Editing a nanobody against MraZ

The target is the transcriptional regulator MraZ from Actinomycetes: MFLGTYNPKLDDKGRLTLPAKFREELAGGLMVTKGQDHSLAVYPREEFAARARKAAAISRSNPEARAFIRNLAASADEQRPDGHGRITISPGHREYAGLSKECVVIGSVDFLEIWDAEAWKQYQETTEDAFSAGQDVALDGLL

The starting binder is a nanobody (VHH) of 113 residues: EVQLVESGGGVVQPGGSLRLSCVASRIDFSRHFMAWYRQTPGNQRDWLATIMTFGDTIYADSVKGRFTVSRDNAKNTVYLQMNSLRPEDTALYYCRDLRDSYWGQGTLVTVSS

Folding the sequences together gives this model.
Amino acid sequence: MFLGTYNPKLDDKGRLTLPAKFREELAGGLMVTKGQDHSLAVYPREEFAARARKAAAISRSNPEARAFIRNLAASADEQRPDGHGRITISPGHREYAGLSKECVVIGSVDFLEIWDAEAWKQYQETTEDAFSAGQDVALDGLL
Amino acid sequence: EVQLVESGGGVVQPGGSLRLSCVASRIDFSRHFMAWYRQTPGNQRDWLATIMTFGDTIYADSVKGRFTVSRDNAKNTVYLQMNSLRPEDTALYYCRDLRDSYWGQGTLVTVSS
Repeated sequence: MFLGTYNPKLDDKGRLTLPAKFREELAGGLMVTKGQDHSLAVYPREEFAARARKAAAISRSNPEARAFIRNLAASADEQRPDGHGRITISPGHREYAGLSKECVVIGSVDFLEIWDAEAWKQYQETTEDAFSAGQDVALDGLL
Repeated sequence: EVQLVESGGGVVQPGGSLRLSCVASRIDFSRHFMAWYRQTPGNQRDWLATIMTFGDTIYADSVKGRFTVSRDNAKNTVYLQMNSLRPEDTALYYCRDLRDSYWGQGTLVTVSS
């Protein structure tokens, strides 16, 4: 389970150090892919496989599921963290997410998200405004 | 210095439409999230919509489906298309730069029969 917010830096070779507390869960392999809102998603290999199998099972009859699996598979980059817990963010992924040197890694329960730090700060302003406005009716049902 | 200038406000009948513009100067617009807010007298500014640098959008429930935010980075401009306007949409409308928290001066929208 992935929780919390971390502020790693992207080095000049495009490498990003993963939070130490997540390295055990990701040691068996991980997938970096395009995420929502021009972020990146990092899945444990098994979590990615489970999501891919679920989408494939309904893709014949569901155009949205078919598009999801194609985008996920086309953008996926399989890796293992190096000896220092680093992964390499491809040039294409860096461009998609608009990554600069300062990044944010956030836990999204079953996976991690990687954001440009300036973009994440601005996104949080919006989510705080939305929360104050009572926007999350489904979340209100959960609390 | 940074300036945000809203325009396009006016008087419209219920059910009508207006398009607001906000022109930004002296910022790298392509790296700034832009947002729209509105304010009625005696109240705090209410958030309406945000547009991210790549065009992804988030809307308040009160305007979702009626309002559309868009941006033109080449013109340093963010737009708010307001459709199916109601009397309760009457307010002073502001744009905001979320990166550095600059505000415009506002443009007045009045919806009345």

The site on MraZ includes a helical stretch from E118 to A133, strand residue D116, and loop residues D37, H38, G98 and Q135. The nanobody meets it with its three CDR loops and part of its framework. Numbering runs sequentially along each chain and follows no antibody scheme. All structures and binding effects here are computed, and none has been measured. Each mutant is made from the best design so far, the incumbent, and compared with it.

1. Q: What do F54D in CDR2 and L98Y and R99G in CDR3 do together? A: The mutant ranks far worse. Binder F54 originally rests against target H38 and G98, while binder L98 and R99 touch target Q122, and R99 forms a salt bridge to target E118. The mutant has no reliable placement on MraZ, and the damage cannot be assigned to one edit.

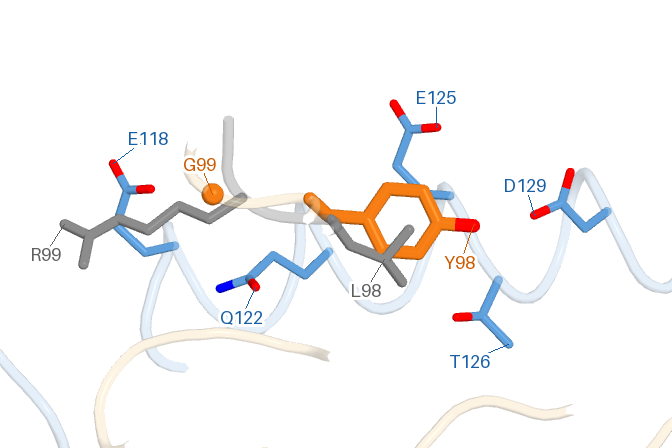
L98Y and R99G overlaid on the incumbent's pose near target E118 and Q122, with old side chains gray, new ones orange and target residues blue. Throughout, dashed lines are the polar contacts of just the one model drawn; some don't hold up in repeat predictions, and the text doesn't count them.

2. Q: How does F33L in CDR1 fare? A: Predicted affinity falls steeply. Binder F33 lies against target A119, Q122 and Y123, with a backbone hydrogen bond to Q122. With leucine, the binding mode becomes uncertain. Leucine is also hydrophobic, so the ring's size and flat face probably matter on this helix.

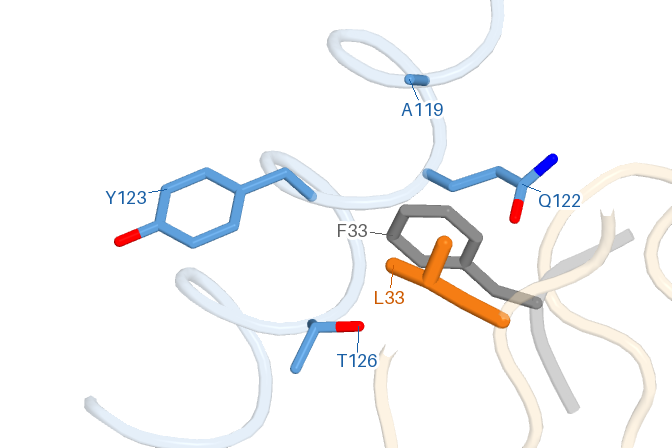
F33L beside target A119, Q122 and Y123.

3. Q: What follows from D56G and I58L in CDR2, with L98A? A: The mutant is predicted to bind much worse. In the incumbent, binder D56 hydrogen-bonds to target H38, binder I58 meets target T126, and binder L98 meets target Q122. Trimming or reshaping all three may cost too much contact, but no dependable pose remains to check this.

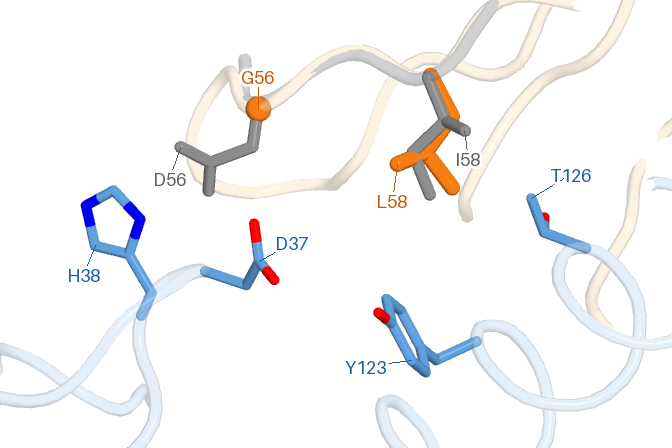
I58L and D56G overlaid on the incumbent's pose near target D37, H38 and T126.

4. Q: What about F33I, F54G and L98W? A: The combination is computed to be strongly unfavorable, with no settled pose. It removes the binder's rings beside target Y123 and H38 and adds a bulky one near target Q122. The F33L result makes position 33 a suspect, though the other edits may contribute.

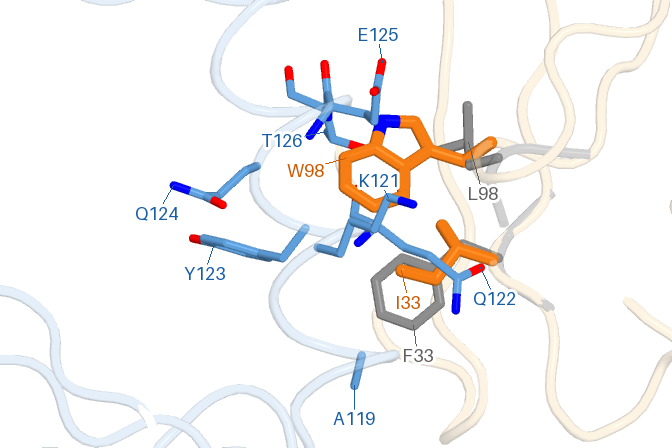
L98W and F33I overlaid on the incumbent's pose near target A119, Q122 and Y123.

5. Q: What does R31S in CDR1 do alone? A: The modelled interaction gets far weaker, and the starting design remains the incumbent. Binder R31 makes a salt bridge with target D116 and a backbone hydrogen bond to target Q122. Serine is short and neutral, so losing the charge pair plausibly explains why the mutant cannot be placed reliably.

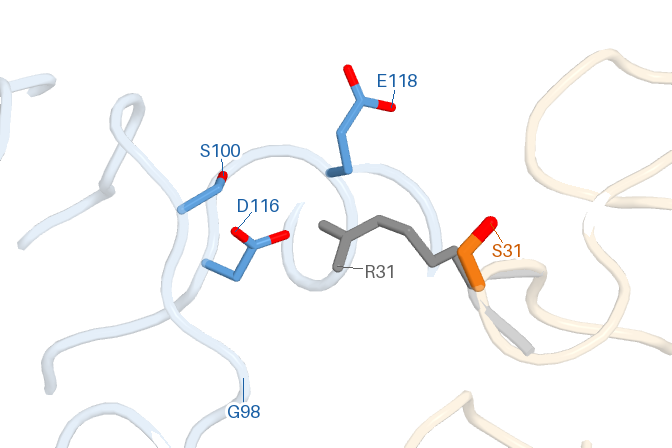
R31S overlaid on the incumbent's pose near target D116 and E118.

6. Q: What happens when R31S comes with S30R in CDR1 and T53R in CDR2? A: Predicted affinity rises, and this mutant becomes the incumbent. Binder S31 keeps the backbone bond to target Q122 but gives up target D116. Binder T53 had no lasting contact, whereas R53 forms a salt bridge with D116, lies against target G98, and hydrogen-bonds to the backbone of target A97 and G98. Binder position 30 makes no consistent contact before or after. R53 probably takes over the job of R31 and adds to it, though no mutant tests T53R alone.

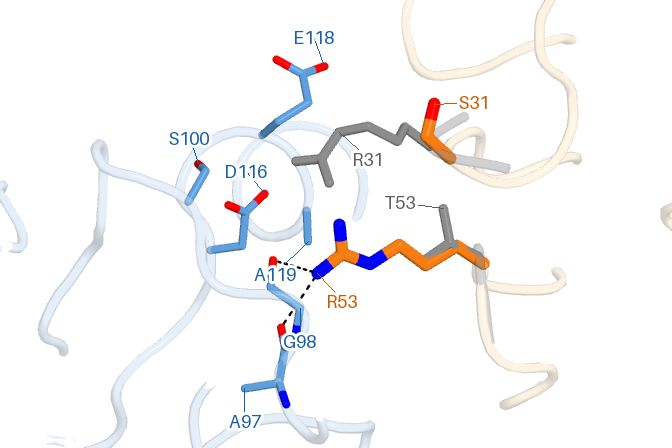
R31S and T53R with target A97, G98 and D116.

7. Q: What is the effect of H32R in CDR1? A: The mutant ranks better, and the edit is carried forward. Histidine and arginine both only graze target Q122, and contacts disappear between binder I58 and target T126 and between the side chains of binder R99 and target E118, although their salt bridge persists. The contacts do not explain this gain.

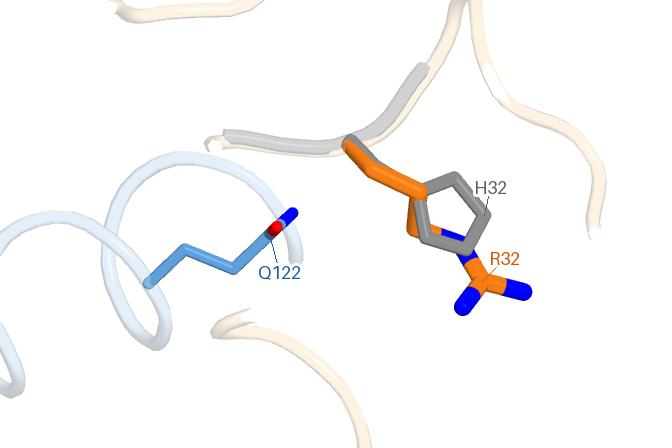
H32R beside target Q122.

8. Q: How do R53I, D56M and L98K fare together? A: The mutant is predicted to bind far worse, and its position is unresolved. Isoleucine cannot reproduce the polar bonds from binder R53 to target A97, G98 and D116. Methionine removes the binder carboxylate that bonds to target H38, while binder L98 had only slight contact with the target helix. Losing R53 is a likely cause, though it is not isolated here.

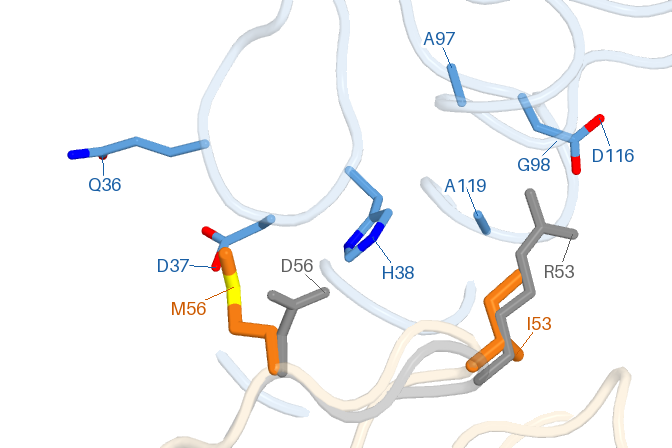
R53I and D56M overlaid on the incumbent's pose near target D37, H38, G98 and D116.

9. Q: What does R96I in CDR3 do? A: Predicted affinity falls sharply. Binder R96 forms salt bridges with target E125 and D129, a helical turn apart. Isoleucine offers these acids neither charge nor hydrogen bonds, which probably explains why no convincing complex emerges.

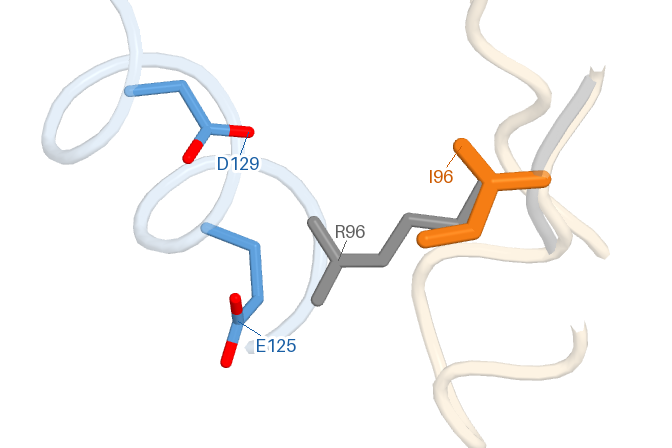
R96I overlaid on the incumbent's pose near target E125 and D129.

10. Q: What about D56S alone? A: The mutant ranks about the same, and the incumbent keeps D56. That binder aspartate hydrogen-bonds to target H38 but also sits against the like charge of target D37. Serine hardly reaches either, so a lost bond and relieved repulsion may cancel.

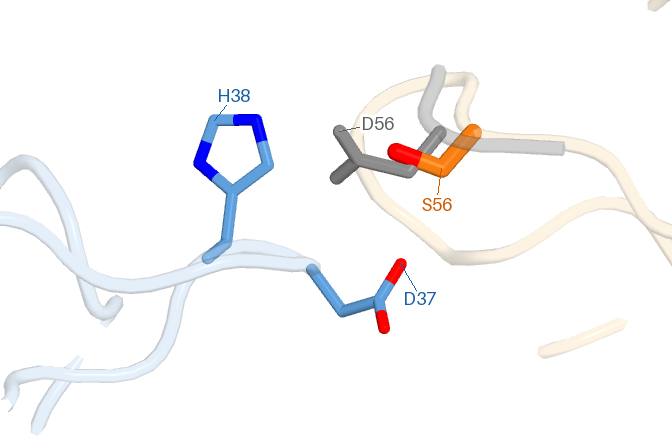
D56S beside target D37 and H38.

11. Q: What comes of R32T, R53L and R99Y? A: The modelled interaction gets much weaker, leaving no trustworthy pose. The binder loses the arginines paired with target D116 and E118, along with R32, which only brushes target Q122. Removing so much positive charge beside acidic residues is a plausible cause, but each edit's share is unknown.

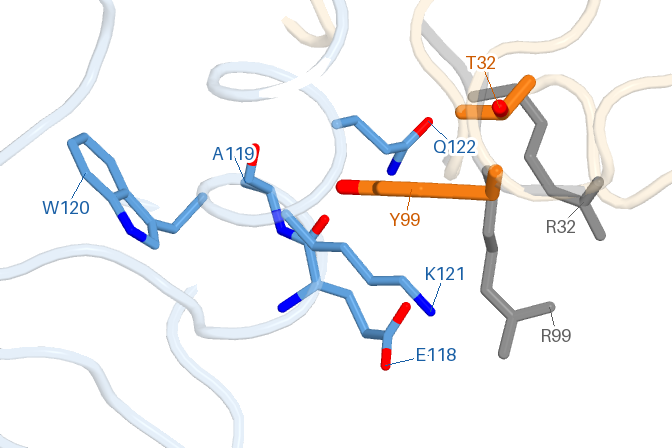
R99Y and R32T overlaid on the incumbent's pose near target E118, K121 and Q122.

12. Q: How do T50G and Y59L in CDR2 fare with R99W? A: The set is computed to be highly unfavorable. In the incumbent, binder T50 hydrogen-bonds to target T126, binder Y59 skims target Q135, and binder R99 pairs with target E118. Glycine lacks the hydroxyl and tryptophan the charge. Either loss could matter, but the mutant's geometry is too uncertain to say.

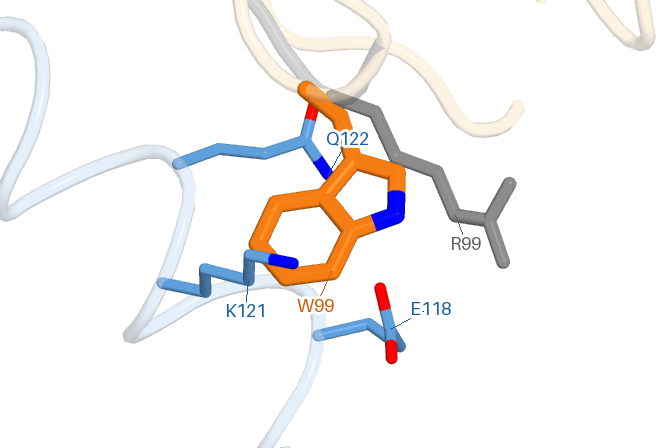
R99W overlaid on the incumbent's pose near target E118, K121 and Q122.

13. Q: What happens with S31R, R53I and F54H? A: The mutant ranks worse. The restored binder R31 makes salt bridges to target D116 and E118, but I53 keeps none of the contacts of R53. Binder H54 retains target H38 and loses target G98, and binder M52 and D56 no longer rest on target D37. Unlike mutant 8, this R53I mutant holds a defined pose, which suggests that R31 partly compensates.

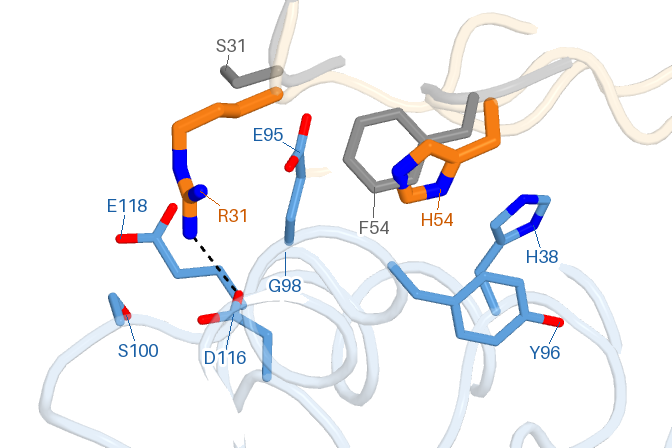
F54H and S31R with target H38, G98, D116 and E118.

14. Q: What is the result of F33N? A: The mutant is predicted to bind far worse, with no clear binding mode. A small polar amide replaces the binder ring that covers target A119, Q122 and Y123. Together with F33L, this suggests that the patch needs a broad aromatic surface.

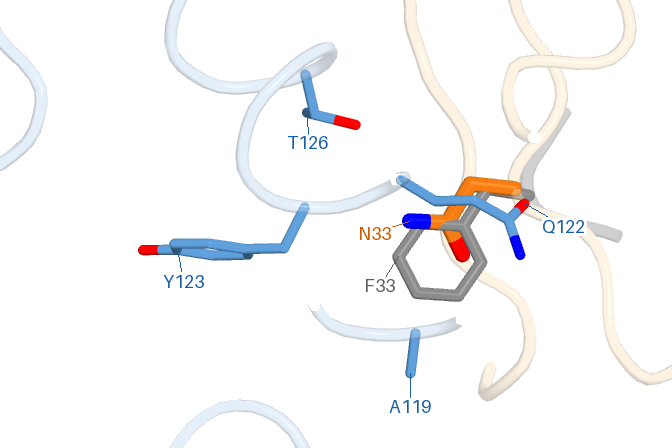
F33N beside target A119, Q122 and Y123.

15. Q: What does R53K do? A: Predicted affinity falls a long way. Binder K53 keeps the positive charge but makes only glancing contact with target G98 and D116, losing the salt bridge and the hydrogen bonds to the target backbone. Arginine's flat guanidinium can donate hydrogen bonds over a wider span than lysine's single amino group, which probably lets it hold the acid and the backbone at once.

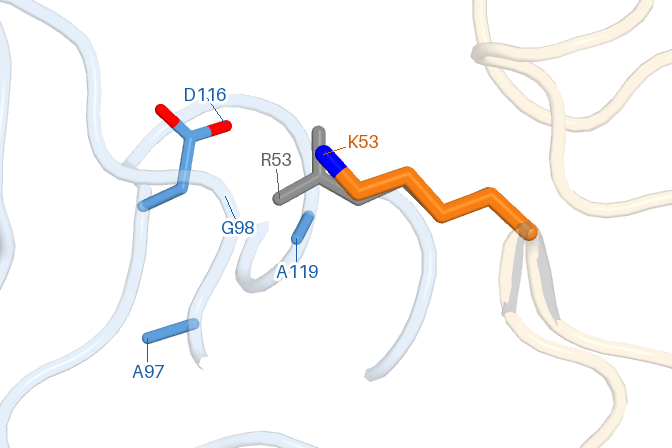
R53K with target A97, G98 and D116.

16. Q: How does D97G in CDR3 fare? A: The modelled interaction gets stronger, making this the new incumbent. Binder position 97 has no persistent target contact with either residue. Nearby, binder R99 gives up its salt bridge to target E118, gains a backbone hydrogen bond to target E125, and settles against target K121 despite their like charges. Glycine may let the loop rearrange, and removing an acid may suit this acidic site.

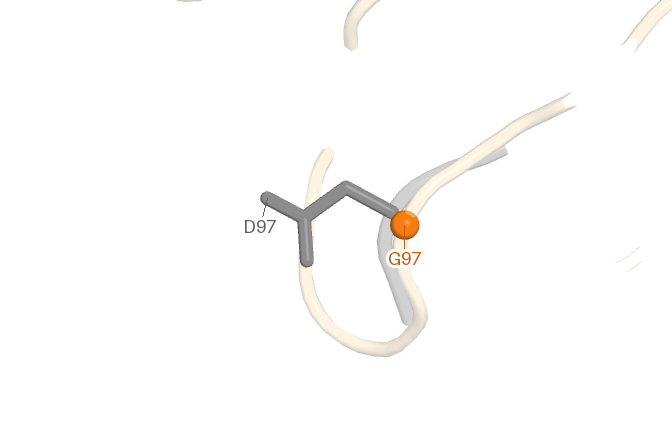
D97G, with no target residue near enough to be drawn.

17. Q: What follows from F33K, D56S and R96A? A: The mutant ranks far worse and has no reliable docking position. The binder loses its ring against target A119, Q122 and Y123, and its salt bridges to target E125 and D129. D56S alone changed little, so the other two edits are the likelier causes.

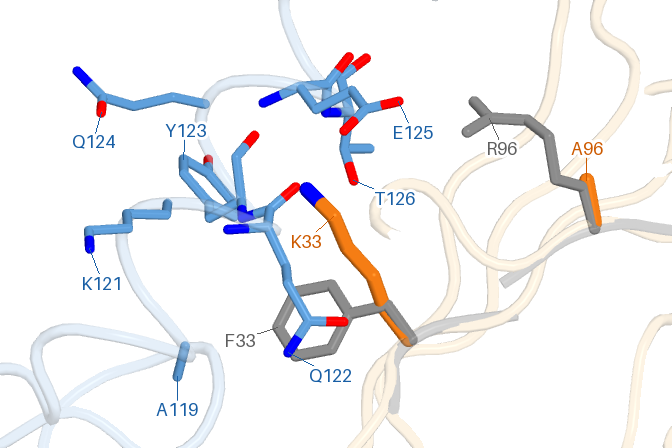
F33K and R96A overlaid on the incumbent's pose near target A119, Q122, Y123 and E125.

18. Q: What is the effect of R53Y? A: The edit is computed to be strongly unfavorable, and the pose is left in doubt. Tyrosine is large and can donate a hydrogen bond, but it is neutral and stiffer than arginine. It presumably cannot replace the links from binder R53 to target D116 and the backbone of target A97 and G98.

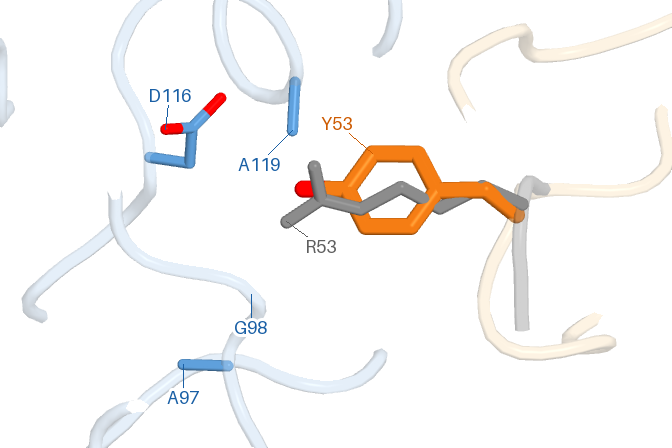
R53Y overlaid on the incumbent's pose near target A97, G98 and D116.

The best design overall is mutant 16, which carries S30R, R31S, H32R, T53R and D97G. It ranks far better than the start, and its interface is predicted with confidence.

Its sequence is: EVQLVESGGGVVQPGGSLRLSCVASRIDFRSRFMAWYRQTPGNQRDWLATIMRFGDTIYADSVKGRFTVSRDNAKNTVYLQMNSLRPEDTALYYCRGLRDSYWGQGTLVTVSS

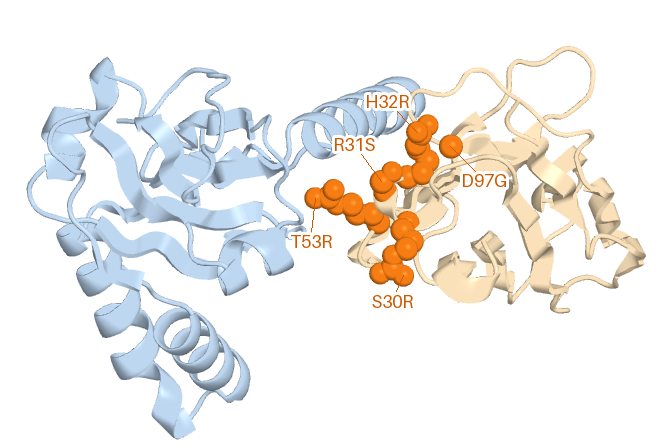
The whole final complex, with the target pale blue, the binder pale orange and the side chains that differ from the start as orange spheres.

What does MraZ want from a binder? The predictions favor arginine at binder position 53, reaching target D116 and the backbone of target A97 and G98. They also favor arginine at binder position 96, paired with target E125 and D129, and phenylalanine at binder position 33, against target A119, Q122 and Y123. Arginine at binder position 32 and glycine at 97 are computed to help despite little or no direct contact.

Around this core, binder M52 and F54 cover target D37, H38 and G98, and binder T50 meets target T126. The binder's framework residues Y37, W47 and D61 meet target D129, A130 and Q135. None of these supporting positions is tested alone, while binder position 56 tolerates serine. The predictions argue against leucine or asparagine at binder position 33, against removing the charge at 96, and against leaving target D116 without an arginine partner, even when lysine supplies the same charge.